# Substitutions in a minibinder against a spectrin calponin-homology domain

The target is a calponin-homology (CH) domain of human spectrin beta chain, non-erythrocytic 1: AVQKKTFTKWVNSHLARVSCRITDLYTDLRDGRMLIKLLEVLSGERLPKPTKGRMRIHCLENVDKALQFLKEQRVHLENMGSHDIVDGNHRLTLGLIWTIILRFQ

The starting design is an 85-residue minibinder: STRAERHARDRVHDYRVMEQLLAALNELFEKIKAVRTMAQARRLLREQKRRFDAIIVKIKLPAVKAIFLQFFAFTEESVYEEVLQ

In silico complex, binder last:
Amino acid sequence: AVQKKTFTKWVNSHLARVSCRITDLYTDLRDGRMLIKLLEVLSGERLPKPTKGRMRIHCLENVDKALQFLKEQRVHLENMGSHDIVDGNHRLTLGLIWTIILRFQ
Amino acid sequence: STRAERHARDRVHDYRVMEQLLAALNELFEKIKAVRTMAQARRLLREQKRRFDAIIVKIKLPAVKAIFLQFFAFTEESVYEEVLQ
Repeated sequence: AVQKKTFTKWVNSHLARVSCRITDLYTDLRDGRMLIKLLEVLSGERLPKPTKGRMRIHCLENVDKALQFLKEQRVHLENMGSHDIVDGNHRLTLGLIWTIILRFQ
Repeated sequence: STRAERHARDRVHDYRVMEQLLAALNELFEKIKAVRTMAQARRLLREQKRRFDAIIVKIKLPAVKAIFLQFFAFTEESVYEEVLQ
């Protein structure tokens, strides 16, 4: 609970710059759209435009855009796939955010 | 040495220090699970802040240091919010 709140506060401190906010870390990152936005804010680069739609395939495509950007930045994403984020896997979602924190300082 | 070379050395150094910060942070999150009262929370956070600061002083890049200080402040807020619920 504290760990989730802490990471949520960190994500929101950056998303505020683009007038975005999440309320639940494990749920609100599942669609990949907030991840794309977060990476654009942190990197100053444009990522591929998010796929429209709310279905699982659209979420998978958008999370994949975020993960591919990280791979292009030479970020190691050990044993993690787009489905893990879309499924709201707590451990892998936290691991992803932690990796992003360390990479984009 | 050049300015770019100094920055690269500082990033390598700070990566090594980051491992210590990660370990300390994970330990803090584990210890927080047992906290039930504000008195316990304040004591834990005070102890962990001393440990955190002793490691963070080794960080050479100000931007990296600032992120970890901010993260600890968010942790403090989160602990107080959980205990007050």

The site is largely helical. Target W10, W98, I101 and L102 offer a hydrophobic surface, with Q105 at the end of the chain. Near the other end lie V2, Q3, T6 and the positively charged K5 and K9. The binder meets them with helices 1 and 3. All structures and binding effects described here are predicted by computation, not measured in a laboratory.

Each variant is made from the best design so far and compared with it.

## E81F

With E81F, in binder helix 3, predicted binding is greatly reduced. E81 forms salt bridges with target K5 and K9, which an uncharged phenylalanine cannot do. The variant has no reliably modelled pose, so blaming the lost charge is an inference from the original contacts.

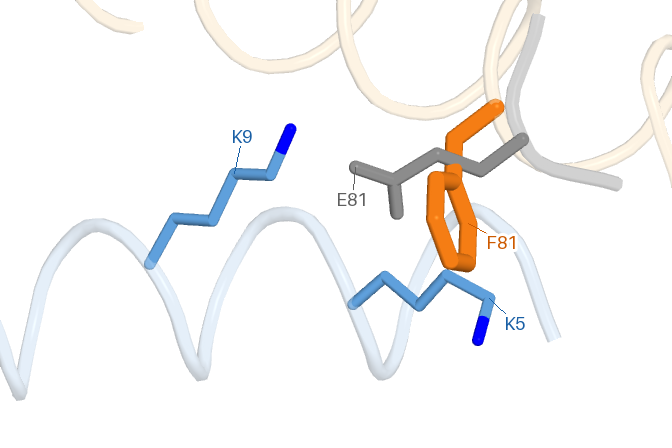
E81F beside target K5 and K9, with the old side chain gray, the new one orange and target residues blue. Here and below, any dashes link polar atoms that lie close in one sampled model; only those that persist from model to model count as bonds in the text.

## E77N/E81Y

The helix 3 pair E77N/E81Y also sharply reduces predicted binding. Binder E77 pairs with target K9, so these substitutions remove both acidic partners of that lysine. No dependable pose emerges, and this variant cannot apportion the loss.

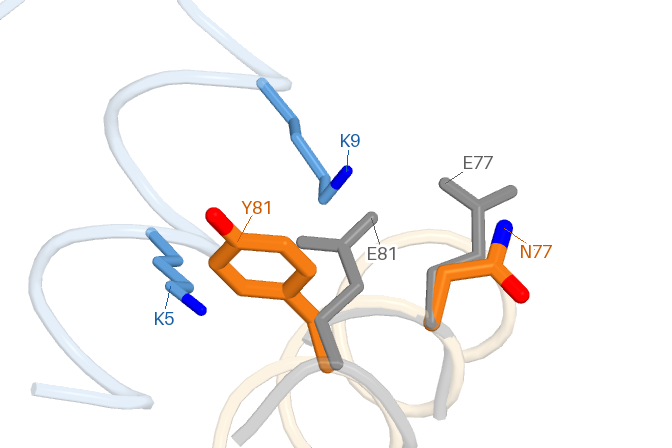
E77N/E81Y laid onto the earlier design's pose, with target K5 and K9.

## F74T

Predicted binding is much reduced by F74T in helix 3. The binder's phenylalanine lies against target K9, W10 and S13, whereas threonine reaches T6 and K9. Binder S78 also loses contact with target V2. A small polar side chain probably leaves too much of the W10 ring uncovered.

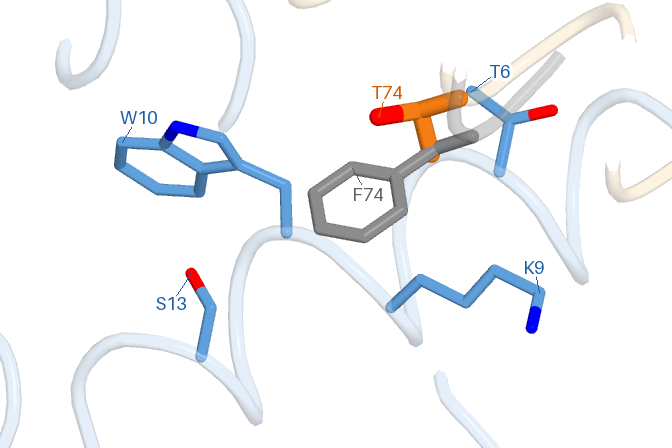
F74T with target T6, K9, W10 and S13.

## E81Y

On its own, E81Y greatly reduces predicted binding. Tyrosine can form hydrogen bonds but lacks the charge to pair with target K5 and K9, and again the binder cannot be placed with confidence. A large loss therefore does not require E77N.

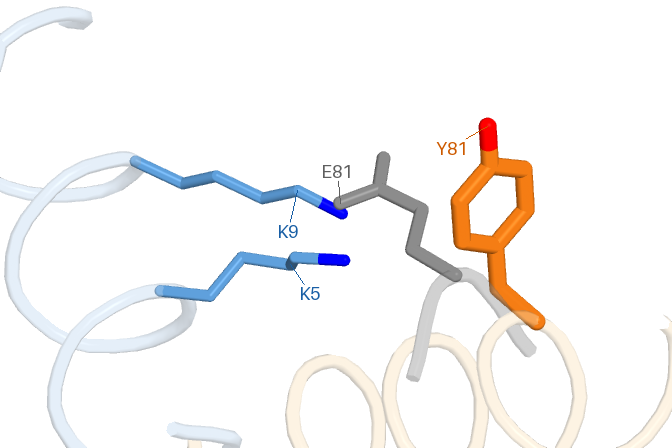
E81Y with target K5 and K9.

## F74Y

F74Y leaves predicted binding essentially unchanged. Tyrosine keeps the packing against target K9 and W10, though not S13. Set beside F74T, this suggests that covering W10 matters more than touching S13. The starting design remains the best so far.

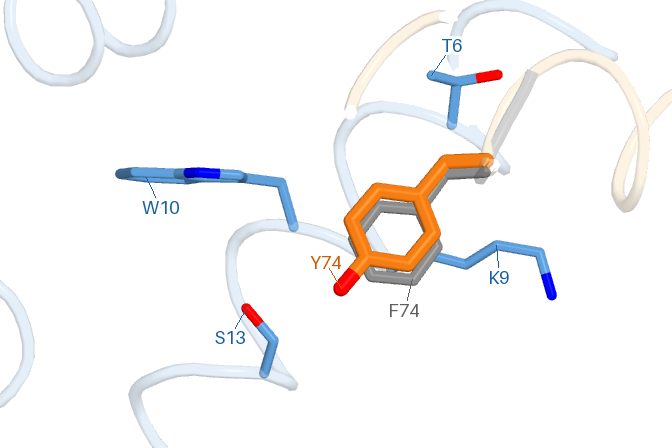
F74Y with target T6, K9, W10 and S13.

## F29H/T75F

Combining F29H in helix 1 with T75F in helix 3 reduces predicted binding. Binder F29 rests on target V2, Q3 and T6, while the more polar histidine only grazes A1. At binder position 75, light contact with target V2 and T6 becomes packing against V2.

Elsewhere, binder M18 gains contact with target W98 and binder N26 a hydrogen bond to target Q3, but binder E81 loses its salt bridge to K5. Neither substitution can take the blame alone.

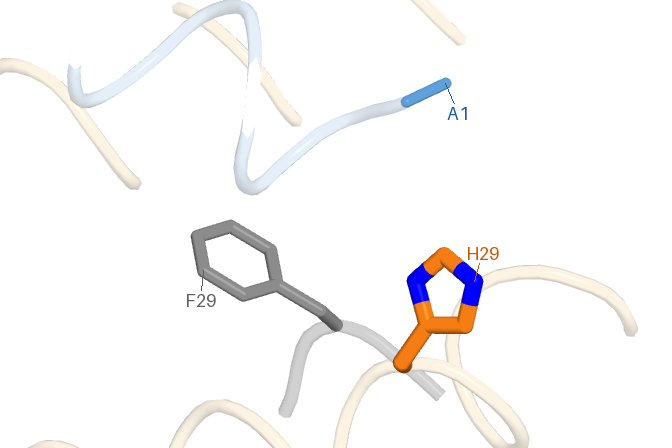
F29H near target A1, with the old binder laid onto the new pose.

## S78W

Predicted binding is strongly reduced with S78W in helix 3. The binder's serine fits against target V2 and K5 and hydrogen-bonds to the backbone and side chain of T6. The variant yields no trustworthy pose, but tryptophan is plausibly too bulky for such a close approach.

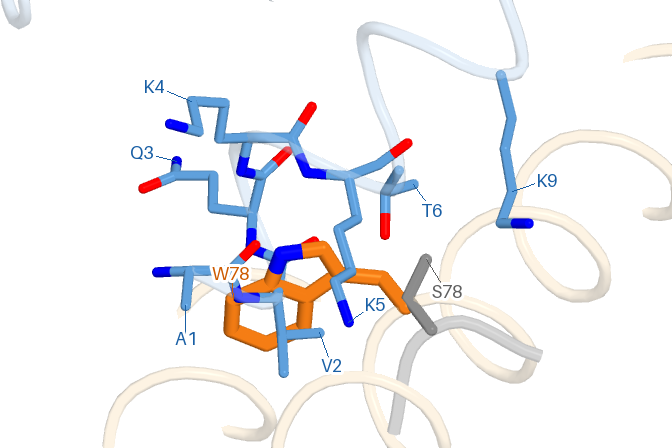
S78W laid onto the earlier design's pose, with target residues including V2, K5 and T6.

## T75Q/S78E

T75Q/S78E likewise reduces predicted binding by a wide margin. Binder T75 only brushes target V2 and T6, while S78 hydrogen-bonds to T6. Both replacements are longer and may crowd the interface, although their placement is uncertain. Adding an acid near the target's lysines is evidently no guarantee of a gain.

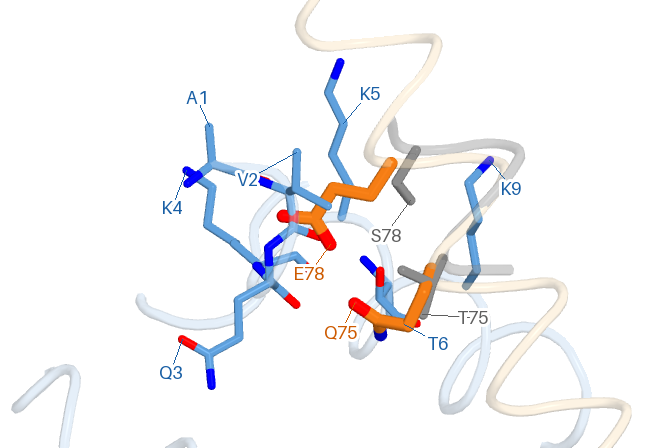
T75Q/S78E laid onto the earlier design's pose, with target residues including V2, K5, T6 and K9.

## L22K

With L22K, in helix 1, predicted binding is improved. The binder's leucine contacts target W98 and L102, and lysine keeps only W98. Lysine can lay its hydrocarbon stem along a ring while leaving its charge in water, but the contacts alone do not explain the gain. This variant becomes the best design so far.

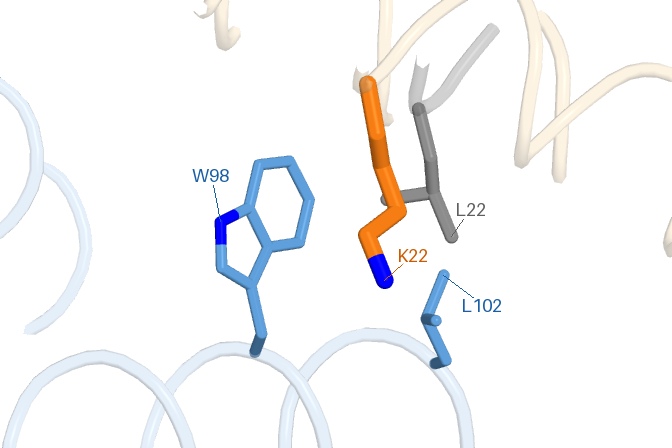
L22K with target W98 and L102.

## K22V/F74I

K22V/F74I reduces predicted binding. Valine at binder position 22 keeps target W98 and regains L102, while isoleucine at 74 keeps K9 and W10 and trades S13 for T6. Binder F29 adds target F7, and the packing of binder S78 shifts from target V2 to T6. The cost could come from losing the lysine, the flat aromatic ring or both, and K22 and F74 stay.

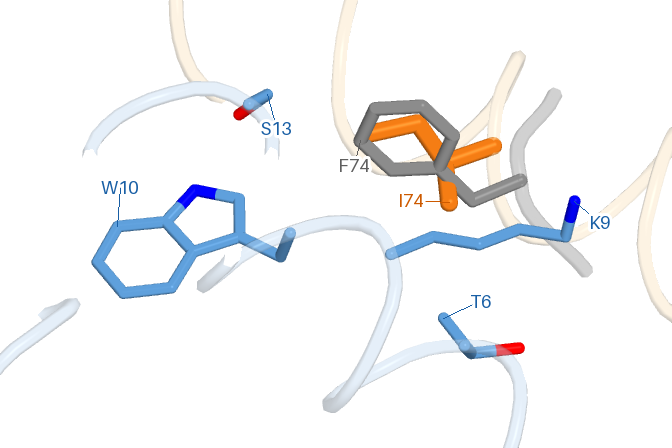
F74I with target T6, K9, W10 and S13.

## E81F on the L22K background

In the design carrying K22, E81F again greatly reduces predicted binding. Here binder E81 forms a salt bridge with target K9, and phenylalanine instead leans on K5. Nonpolar contact with a lysine appears to be a poor exchange for charge pairing, consistent with every aromatic substitution tried at this position.

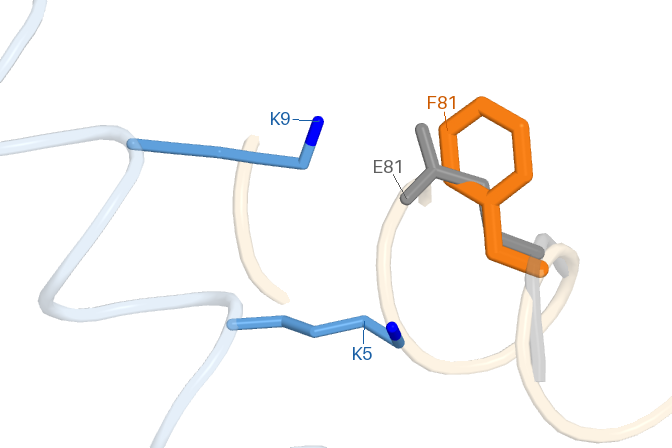
E81F in the K22 design, with target K5 and K9.

## F71Y/E77D

Predicted binding is heavily reduced by the helix 3 pair F71Y/E77D. Binder F71 touches target T6, F7, W10, W98 and I101, and tyrosine keeps all but I101. The shorter acid at binder position 77 still touches target K9 but forms no salt bridge.

Binder I67 gains target W10, I101 and L102, while binder F29 and S78 lose their packing on T6 and V2, respectively. A hydroxyl in nonpolar surroundings and a broken charge pair are both plausible causes.

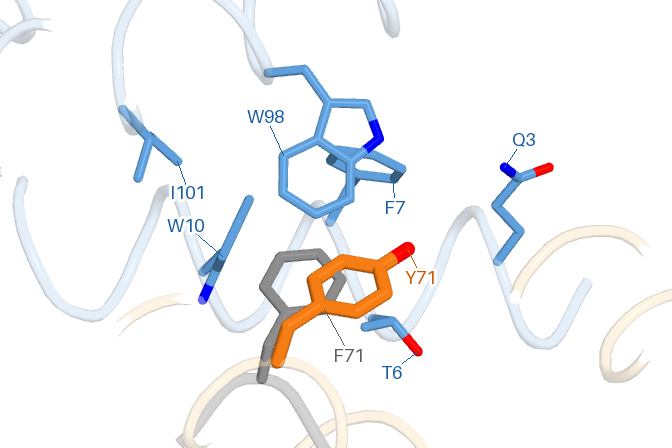
F71Y with target Q3, T6, F7, W10, W98 and I101.

## I67T

I67T, in helix 3, improves predicted binding. Isoleucine simply rests against target Q105, whereas threonine keeps that contact and adds a hydrogen bond. Binder V64 also comes to touch Q105. A small polar partner seems to suit this glutamine, and the best design so far now carries L22K/I67T.

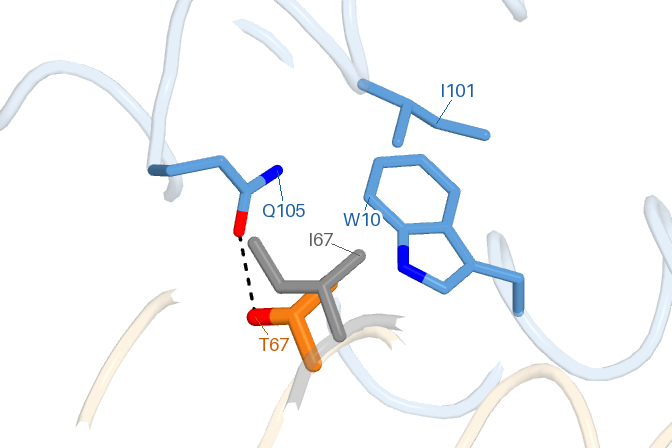
I67T with target W10, I101 and Q105.

## F29H

Predicted binding is reduced when F29H is made alone. Binder F29 now spans target V2, Q3, T6 and F7, and histidine retains only Q3. This patch probably favors a larger, less polar ring, which also fits the F29H/T75F result.

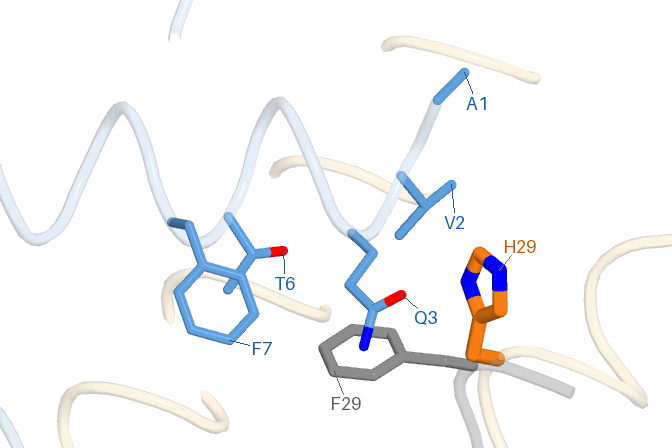
F29H with target A1, V2, Q3, T6 and F7.

## Q70S

After Q70S in helix 3, predicted binding is about unchanged. The binder's glutamine only skims target W10 and S13, and serine makes no lasting contact. Binder A63 gains packing on target Q105 as binder T67 loses its hydrogen bond there, a caution against giving that bond too much weight. Q70S is not carried forward.

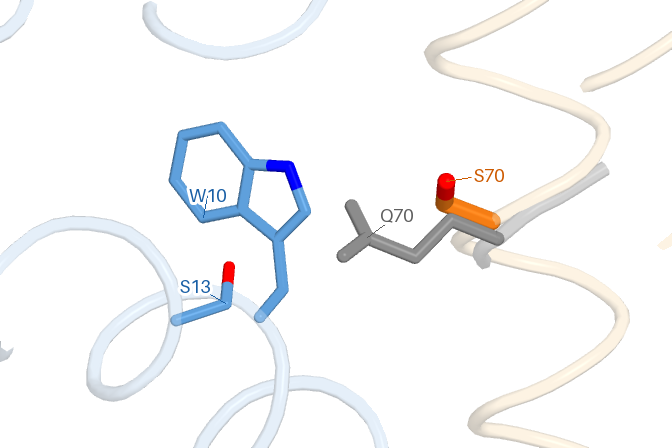
Q70S with target W10 and S13.

## E19L/F71L

Together, E19L in helix 1 and F71L in helix 3 improve predicted binding. Binder position 19 has only marginal contact with target L102 before and after. Leucine at 71 keeps target W10 and I101 but gives up T6, F7 and W98. Meanwhile, binder N26 packs against and hydrogen-bonds to target W98, and binder F74 adds target T6.

The smaller leucine may let its neighbors settle against the target, but removing the charge at 19 could also contribute. Neither substitution is tested alone, and both are kept.

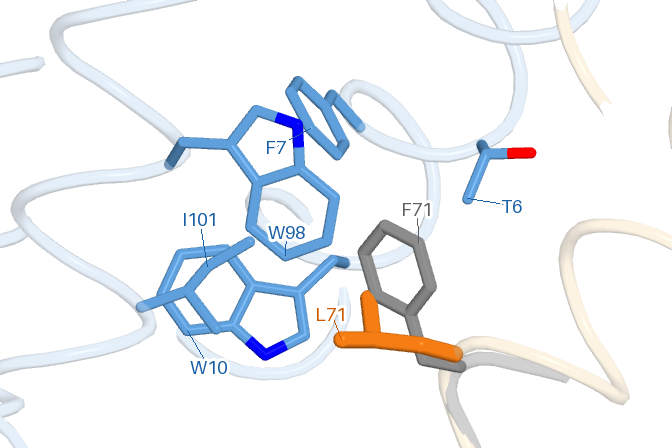
F71L with target T6, F7, W10, W98 and I101.

## The resulting design

The best design overall carries E19L/L22K/I67T/F71L. Its predicted binding is greatly improved over the start, and its interface is modelled with confidence.

Its sequence is: STRAERHARDRVHDYRVMLQLKAALNELFEKIKAVRTMAQARRLLREQKRRFDAIIVKIKLPAVKATFLQLFAFTEESVYEEVLQ

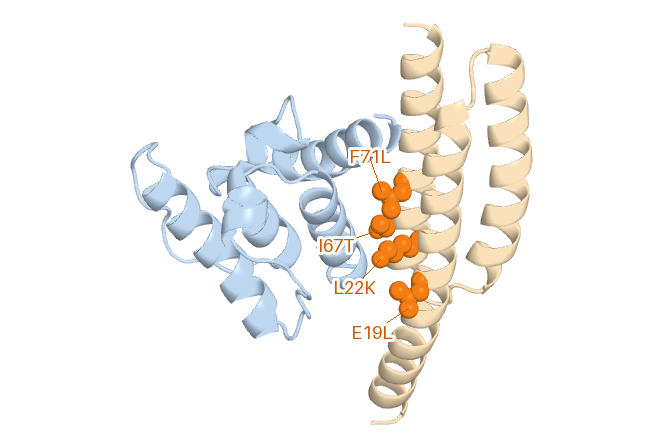
The whole final complex, with the target pale blue, the binder pale orange and side chains that differ from the start as orange spheres.

## What this target wants from a binder

The predictions favor acidic partners for the target's lysines: binder E77 and E81 for K9, and E82 for K5. Among these acids, a small serine at 78 suits the close approach to the backbone of target T6.

For packing, they favor phenylalanine at binder position 29 over target V2, Q3 and T6, and phenylalanine or tyrosine at 74 over K9 and W10. A nonpolar residue at 71 meets target W10 and I101, with leucine preferred when accompanied by L19. Binder K22, L25, N26 and F68 gather around target W98, and a small polar threonine at 67 suits target Q105.

The predictions argue against aromatics at binder position 81, tryptophan at 78, threonine at 74 and histidine at 29. T75Q/S78E, F71Y/E77D and K22V/F74I are also disfavored, though only tested as pairs.